Student: The target is a bacterial thioredoxin family protein.

Target sequence: MDVCLLYFEDCPSWKVTDRRLVAIATEHPEVRIRRQRVETLEQAERVGFRGSPTVLVDGADAFGSPDSAAGLSCRVYRTADGLAGAPTLEQLHAALGLTQEVTR

Starting nanobody, numbered sequentially: QVQLQESGGGLVQAGGSLRLSCAASGSTSSIVTMGWYRQAPGKLRELVAAIFSDGTTIYADSVKGRFTISRDNAKNTVYLQMNSLKAEDTAVYYCNALGDPGSEFEHYWGQGTQVTVSS

Structure prediction before any mutation:
Amino acid sequence: MDVCLLYFEDCPSWKVTDRRLVAIATEHPEVRIRRQRVETLEQAERVGFRGSPTVLVDGADAFGSPDSAAGLSCRVYRTADGLAGAPTLEQLHAALGLTQEVTR
Amino acid sequence: QVQLQESGGGLVQAGGSLRLSCAASGSTSSIVTMGWYRQAPGKLRELVAAIFSDGTTIYADSVKGRFTISRDNAKNTVYLQMNSLKAEDTAVYYCNALGDPGSEFEHYWGQGTQVTVSS
């Protein structure tokens, strides 16, 4: 499983997501994690960047919907604690399919 | 590249203690996490404890209160203090370092050290 963190430097919430992905890689060392900095709209369109942070799982946006568009912006995630700039650890586990065998 | 050298395993009676050590060498400035995993025969390898670069620690529920992970930054060494050992703690214990050399995180593994807890 390949996970790619796409980020825009000026949106600091990618650092929160990065730290959560490090925790996931520590729990699940079989998950490969890389980062890719996005600096231009042309890059964003090419890689499917839909705001910082974007999390790709095997090349697909783990939190994307048909109404999401590529752009150099700060992304908002709807979480159990309200709106945030990063998905929660629980949301990341679910998006990566890592919680059902070990939970409980 | 990171190399890991483990030590401290062995045979111990139930209720006893052991201290595992793991010394890292090579590209150690890239390390973001160090930790310990264990694998018992016929079981999957599981996380035991890890320490992050900011000093935050995490523990498996089965070892909380009994095991303590710590780090000596000057020596690039992590320790696992294992107290109140139980037969169920018997496993091969592996040191791991997670490196961030730039764009892709990479795991480095020790060769493992056997811990055997006799009743």
């Amino acid at each position: 499983m390949d996970v790619c963190l796409l980020y825009f430097e000026d949106c600091p919430s990618w650092k929160v997501t990065d730290r959560r992905l490090v925790a996931i890689a520590t729990e699940h060392p079989e998950v490969r994690i890389r980062r890719q900095r996005v600096e231009t709209l042309e890059q964003a369109e090419r890689v499917g960047f839909r705001g910082s942070p974007t999390v790709l799982v095997d090349g697909a946006d783990a939190f994307g919907s048909p109404d999401s568009a590529a752009g150099l912006s700060c992304r908002v995630y709807r979480t159990a604690d309200g709106l945030a700039g990063a998905p929660t650890l629980e949301q990341l586990h679910a998006a990566l399919g890592l919680t059902q065998e070990v939970t409980r | 590249q990171v190399q890991l050298q483990e030590s401290g395993g062995g045979l111990v009676q139930a209720g006893g203690s052991l201290r595992l050590s793991c010394a890292a060498s090579g590209s150690t400035s890239s390390i973001v996490t160090m930790g310990w995993y264990r694998q018992a025969p016929g079981k999957l390898r599981e996380l035991v404890a890890a320490i992050f670069s900011d000093g935050t620690t995490i523990y498996a529920d089965s070892v909380k209160g009994r095991f303590t992970i710590s780090r000596d930054n000057a020596k690039n060494t992590v320790y696992l203090q294992m107290n109140s050992l139980k037969a169920e703690d018997t496993a091969v214990y592996y040191c791991n370092a997670l490196g961030d050399p730039g764009s892709e995180f990479e795991h480095y593994w020790g060769q493992g050290t056997q811990v055997t807890v006799s009743s």

All structures and binding effects here are computed predictions, not measurements.

What does T33V+D54Y+S103L+H107I do to the binder?

Tutor: Predicted affinity is far lower, and no reliable pose emerges. Binder D54 loses the charge behind its salt bridge to target R19, and H107 the ring that hydrogen-bonds to the backbone of target A25. Either could matter. The starting design stays.

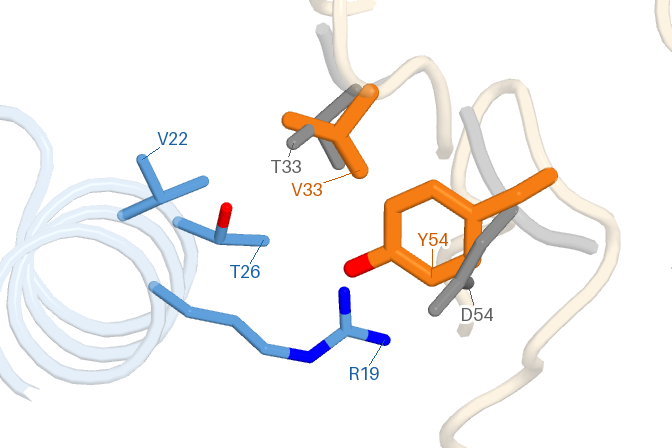
D54Y and T33V overlaid on the earlier pose near target R19, V22 and T26, with old side chains gray, new ones orange and target residues blue. These views use one predicted model apiece and draw its polar contacts as dashes; the text follows the consensus of the predictions, so the two can differ.

Student: And D54E+L98F+F105I+H107F?

Tutor: Predicted affinity again decreases sharply, leaving the pose uncertain. In the starting design, binder F105 lies against target V22, I33 and R35, and its backbone hydrogen-bonds to I33. Isoleucine may fill that space poorly, though the other edits could also be responsible.

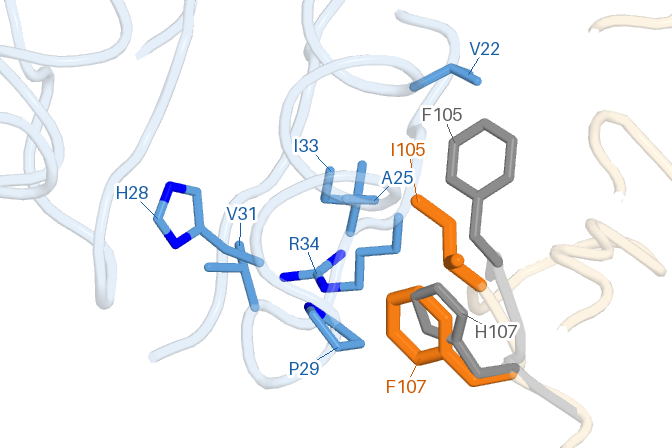
F105I and H107F overlaid on the earlier pose near target V22, A25, P29 and I33.

Student: What about F52Y+T56I+I58V+S103D?

Tutor: Predicted affinity is much higher, making this the best design so far. In CDR2, Y52 still covers target V22 and A23. Binder I56 trades a hydrogen bond to target R19 for contact with target R104, while V58 settles against the target's tail at V102, T103 and R104. In CDR3, D103 keeps the backbone bond to target R35, and framework L47 now reaches target E27. The broader interface plausibly explains the gain.

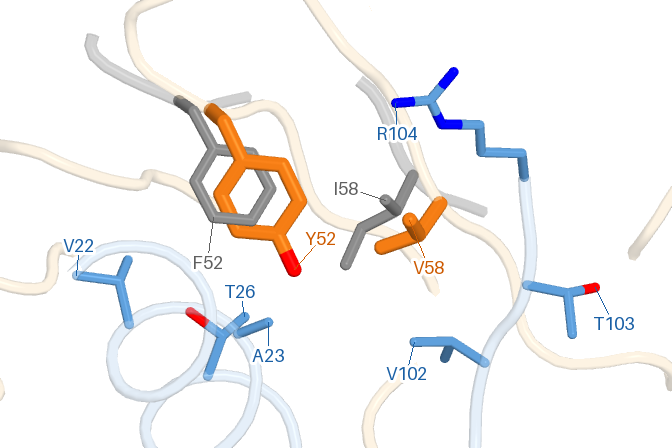
F52Y and I58V with target V22, A23, T26 and V102 to R104.

Student: Building on that, D100W+D103E+F105R?

Tutor: There is a large decrease in predicted affinity, with no dependable pose. Binder D100 can no longer form its salt bridge to target R35, and R105 would bring positive charge to a partly hydrophobic site beside that same arginine.

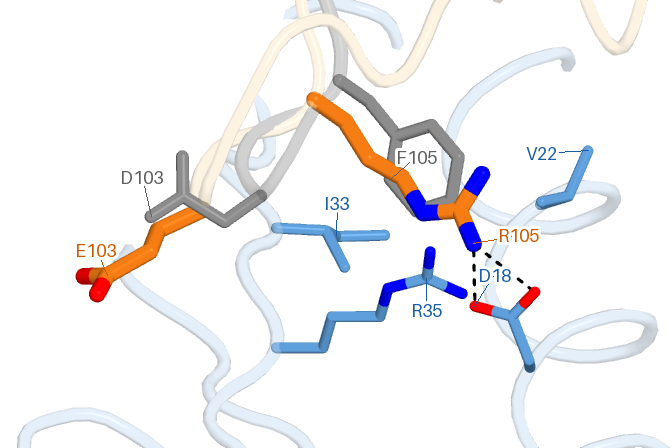
F105R and D103E with target D18, V22, I33 and R35.

Student: How does T33V+E104V+F105Y fare?

Tutor: Predicted affinity is about unchanged, so the edits are not kept. Binder Y105 adds hydrogen bonds to target D18 and R35, and V104 touches target R34 as glutamate did. However, binder V33 loses threonine's hydrogen bond to target T26, and some contact with the tail disappears. Gains and losses may cancel.

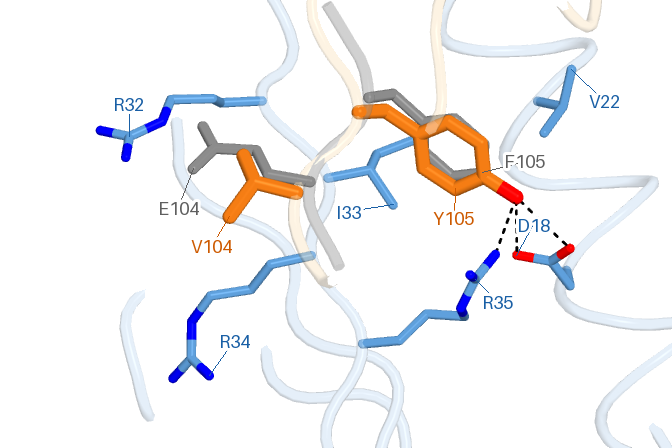
F105Y and E104V with target D18, V22 and R32 to R35.

Student: What happens with V32S+L98A+G102S?

Tutor: Predicted affinity is far lower, and the binder cannot be placed reliably. Binder V32 rested on target V22, with L98 grazing the same helix. Shrinking both probably removes hydrophobic cover, and replacing glycine may also alter the CDR3 loop.

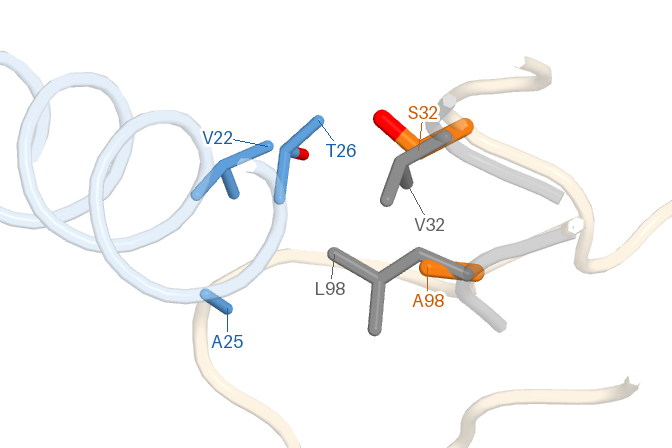
L98A and V32S overlaid on the earlier pose near target V22, A25 and T26.

Student: And Y52H+V58S+F105E?

Tutor: Predicted affinity decreases steeply, without a trustworthy pose. All these positions become more polar. Binder Y52 and F105 both covered target V22, and V58 met the tail, so the hydrophobic packing likely suffers.

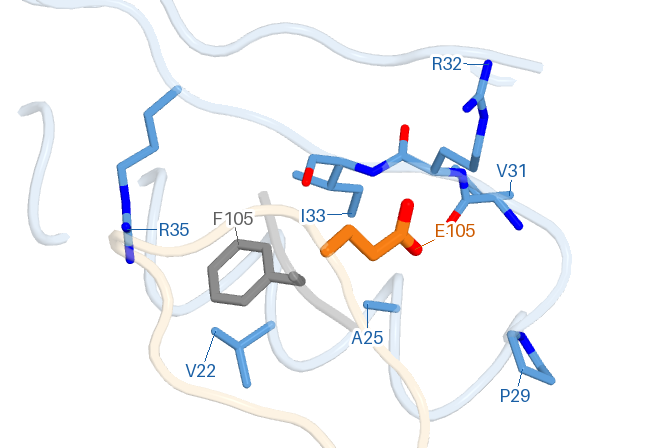
F105E overlaid on the earlier pose near target V22, I33 and R35.

Student: What comes of A50R+Y52L+Y59D?

Tutor: Much lower predicted affinity, and another uncertain pose. Binder A50 sits just within reach of target T26, where arginine may not fit. Leucine also takes away the ring that binder position 52 laid over target V22 and A23.

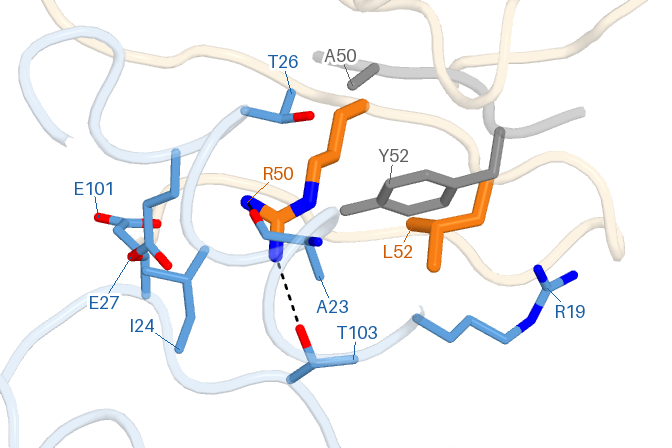
A50R and Y52L with target R19, A23, T26 and E27.

Student: How about A50E+Y59N+H107Y?

Tutor: Predicted affinity is far lower here too, with no reliable pose. Binder E50 would put a charge near target T26. Binder H107 bonded to the backbone of target A25 and leaned on P29, an arrangement the longer tyrosine may not reproduce.

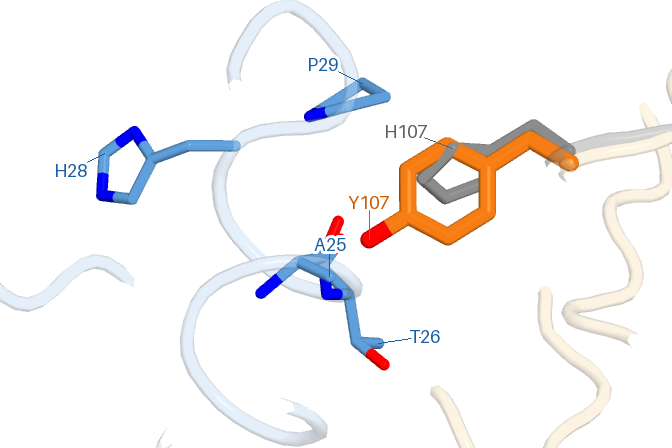
H107Y overlaid on the earlier pose near target A25, T26, H28 and P29.

Student: And A50G+Y59D+G102E?

Tutor: The decrease in predicted affinity is large. None of the new residues holds a lasting contact. Backbone bonds vanish from binder position 59 to target T103 and from 102 to target R35, and binder T33 leaves target T26. A new salt bridge from binder D103 to target R35 apparently cannot compensate.

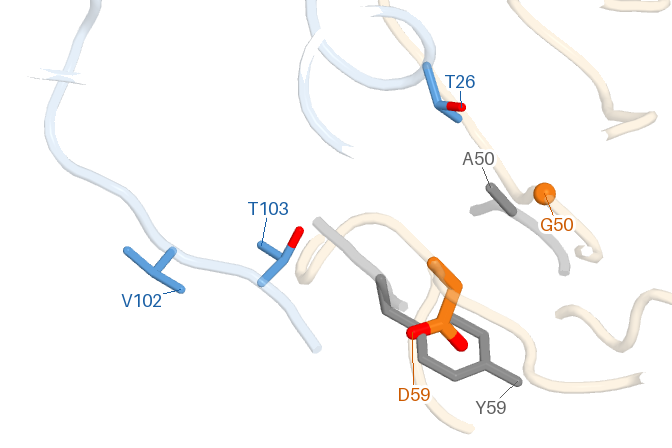
Y59D and A50G with target T26, V102 and T103.

Student: What does Y52W+D103A+E104F give?

Tutor: Far lower predicted affinity. Binder W52 extends its contact to target R19, and F104 reaches target R32 as well as R34. But binder positions 102 and 103 both lose their backbone bonds to target R35. Side-chain edits can shift a backbone, and the extra bulk seems a poor substitute for those bonds.

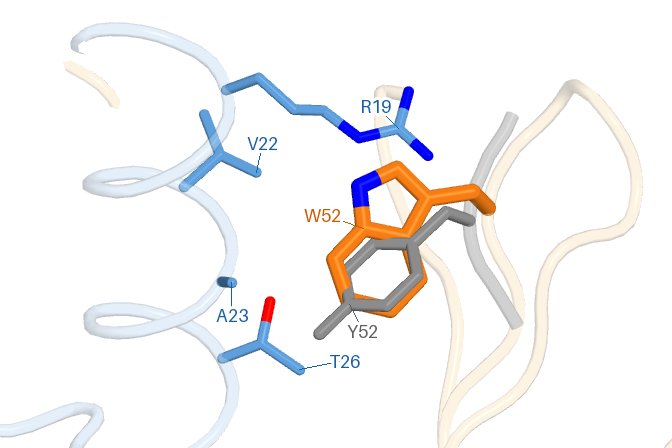
Y52W with target R19, V22, A23 and T26.

Student: What about Y52S+D100K+F105M?

Tutor: Predicted affinity decreases. Binder S52 no longer holds target V22 and A23. Binder K100 finds a salt bridge with target D18 but sits near the like charge of R35, its position's former partner. Binder M105 keeps hydrophobic contact and the backbone bond to target I33, which may limit the damage.

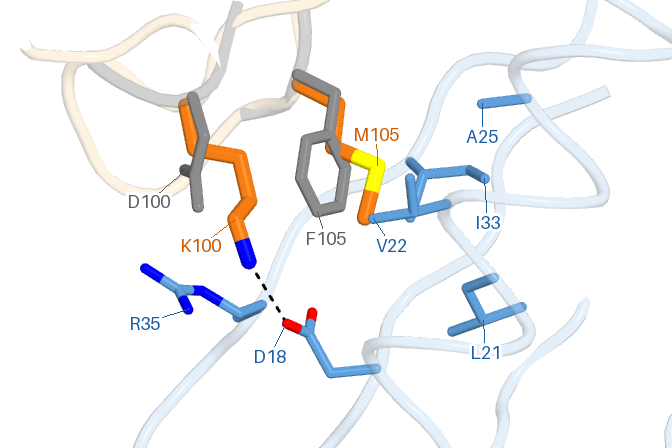
F105M and D100K with target D18, L21, V22, I33 and R35.

Student: And T57E+G102N+F105Y?

Tutor: Predicted affinity increases, and this becomes the best design so far. Binder Y105 hydrogen-bonds to target D18 and R35 while its ring stays on V22 and I33. Binder N102 gives up the backbone bond to target R35, but D103 gains a salt bridge there. Binder E57 only brushes the tail. The polar network around target R35 may be the benefit, though F105Y also appeared in a design with no net gain.

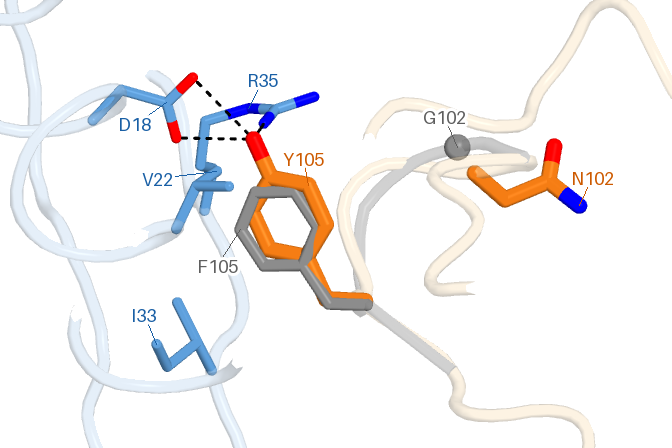
F105Y and G102N with target D18, V22, I33 and R35.

Student: From there, E57Q+V58H+Y59M+E104F?

Tutor: Predicted affinity is lower. Binder H58 loses valine's contact with target V102 to R104, and M59 loses the backbone bond to target T103. Binder F104 meets target R34 just as glutamate did, so releasing the tail is the likelier cause.

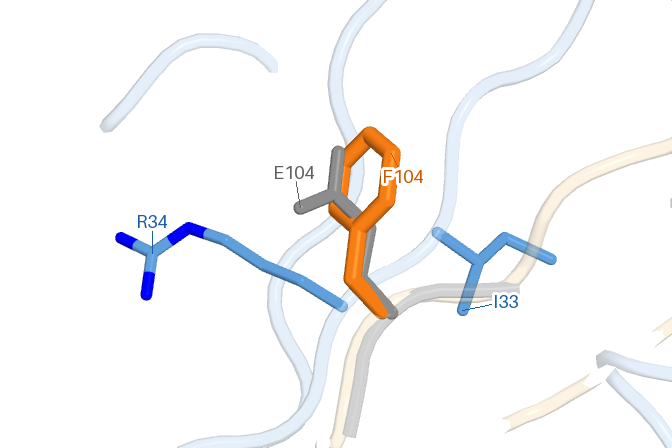
E104F with target I33 and R34.

Student: How does G99A+P101I+E104V do?

Tutor: Predicted affinity is higher, so these edits join the best design so far. Binder positions 99 and 101 have no lasting target contact before or after, and V104 touches target R34 more lightly than glutamate did. The contacts do not explain the gain, though a change in CDR3's preferred shape might.

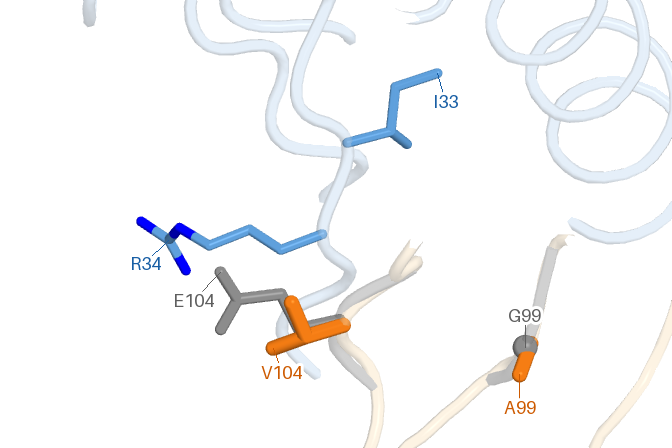
E104V and G99A with target I33 and R34.

Student: And I56R+D103S+Y105F?

Tutor: Predicted affinity decreases. Binder R56 leaves target R104 and approaches the like charge of target R19, whose salt bridge with binder D54 disappears. Binder S103 offers target R35 a hydrogen bond in place of a salt bridge, and F105 lacks the hydroxyl that bonded to target D18 and R35. Each loss could contribute.

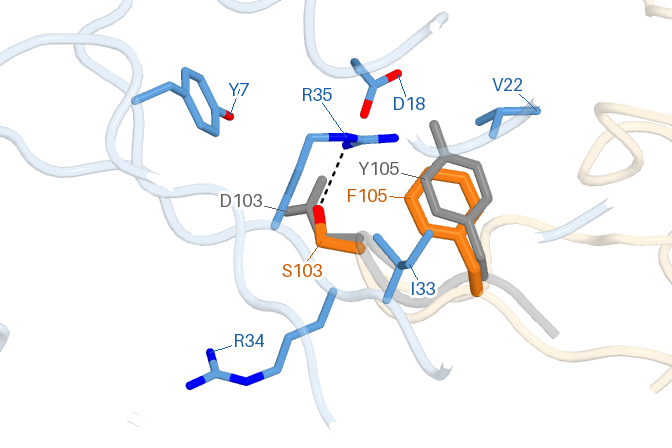
Y105F and D103S with target D18, V22, I33 and R35.

Student: What about T33R+I56V+V58I?

Tutor: The result is lower predicted affinity. Binder R33 gains a hydrogen bond to target T26, but V56 and I58 both lose the tail, and binder L47 parts from target E27 and V102. The fit may be sensitive to a single methyl group, although the bulky arginine could also be shifting the binder.

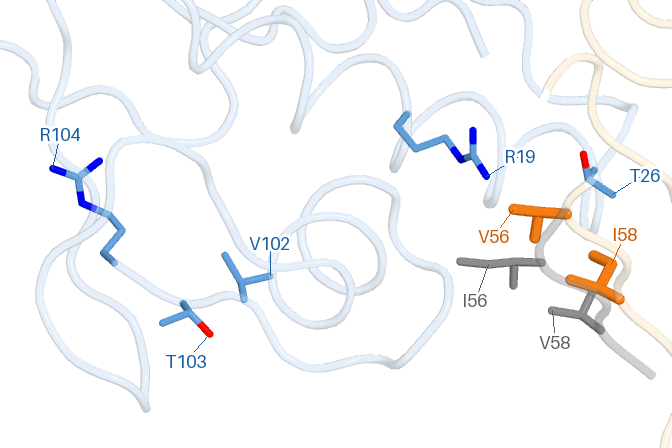
V58I and I56V with target R19, T26 and V102 to R104.

Student: And L98K+V104G+Y105H?

Tutor: Predicted affinity is far lower, with no dependable pose. Binder K98 would place a charge where leucine rested on target V22. Binder H105 probably cannot match tyrosine's packing and reach to target D18, and glycine may loosen the loop.

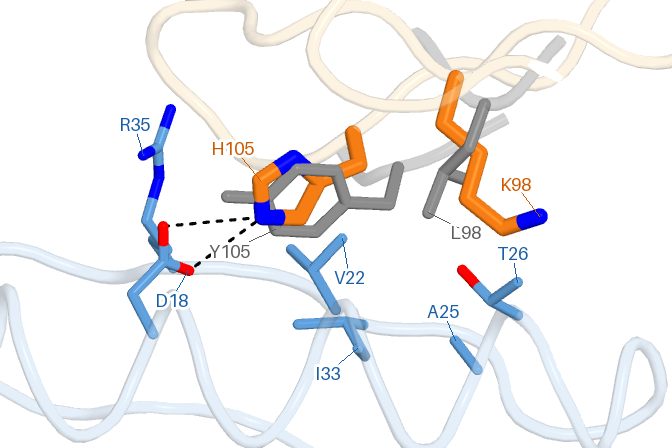
Y105H and L98K with target D18, V22, I33 and R35.

Student: Which design is best overall?

Tutor: The one carrying F52Y+T56I+T57E+I58V+G99A+P101I+G102N+S103D+E104V+F105Y. Its predicted affinity is much higher than the starting design's, and its interface is modelled with confidence.

Final sequence: QVQLQESGGGLVQAGGSLRLSCAASGSTSSIVTMGWYRQAPGKLRELVAAIYSDGIEVYADSVKGRFTISRDNAKNTVYLQMNSLKAEDTAVYYCNALADINDVYEHYWGQGTQVTVSS

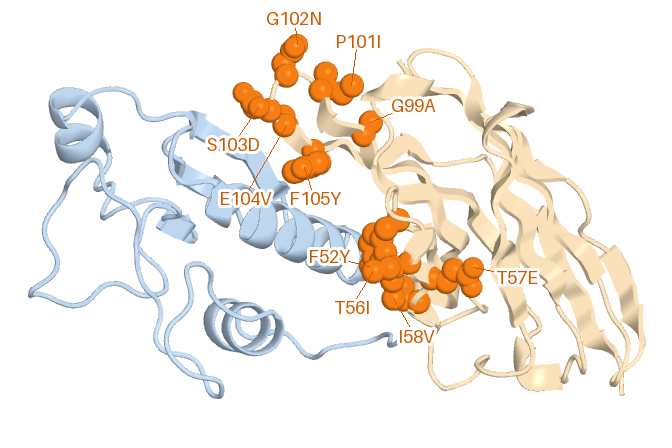
The whole final complex, with the target pale blue, the binder pale orange and side chains that differ from the start as orange spheres.

Student: So what does this target want from a binder?

Tutor: The edits came in groups, so individual preferences are inferences. The predictions favor hydrophobic cover over the target helix at V22, supplied by binder V32, L98, Y52 and Y105. Binder Y105 also pairs its backbone with target I33 and offers a hydroxyl to target D18 and R35. Acidic side chains suit the flanking arginines: binder D54 for target R19, and binder D100 and D103 for target R35.

Around target A25 to P29, the predictions favor keeping binder T33, Y37, L47, H107 and W109, with a small alanine at 50. The target's tail is held by the aliphatic binder residues I56 and V58, the backbone of Y59 and hydrogen bonds from K64.

The predictions argue against positive charge near target R19 or R35, small or charged replacements over target V22, and edits that release the tail or break the backbone pairing with target I33 and R35.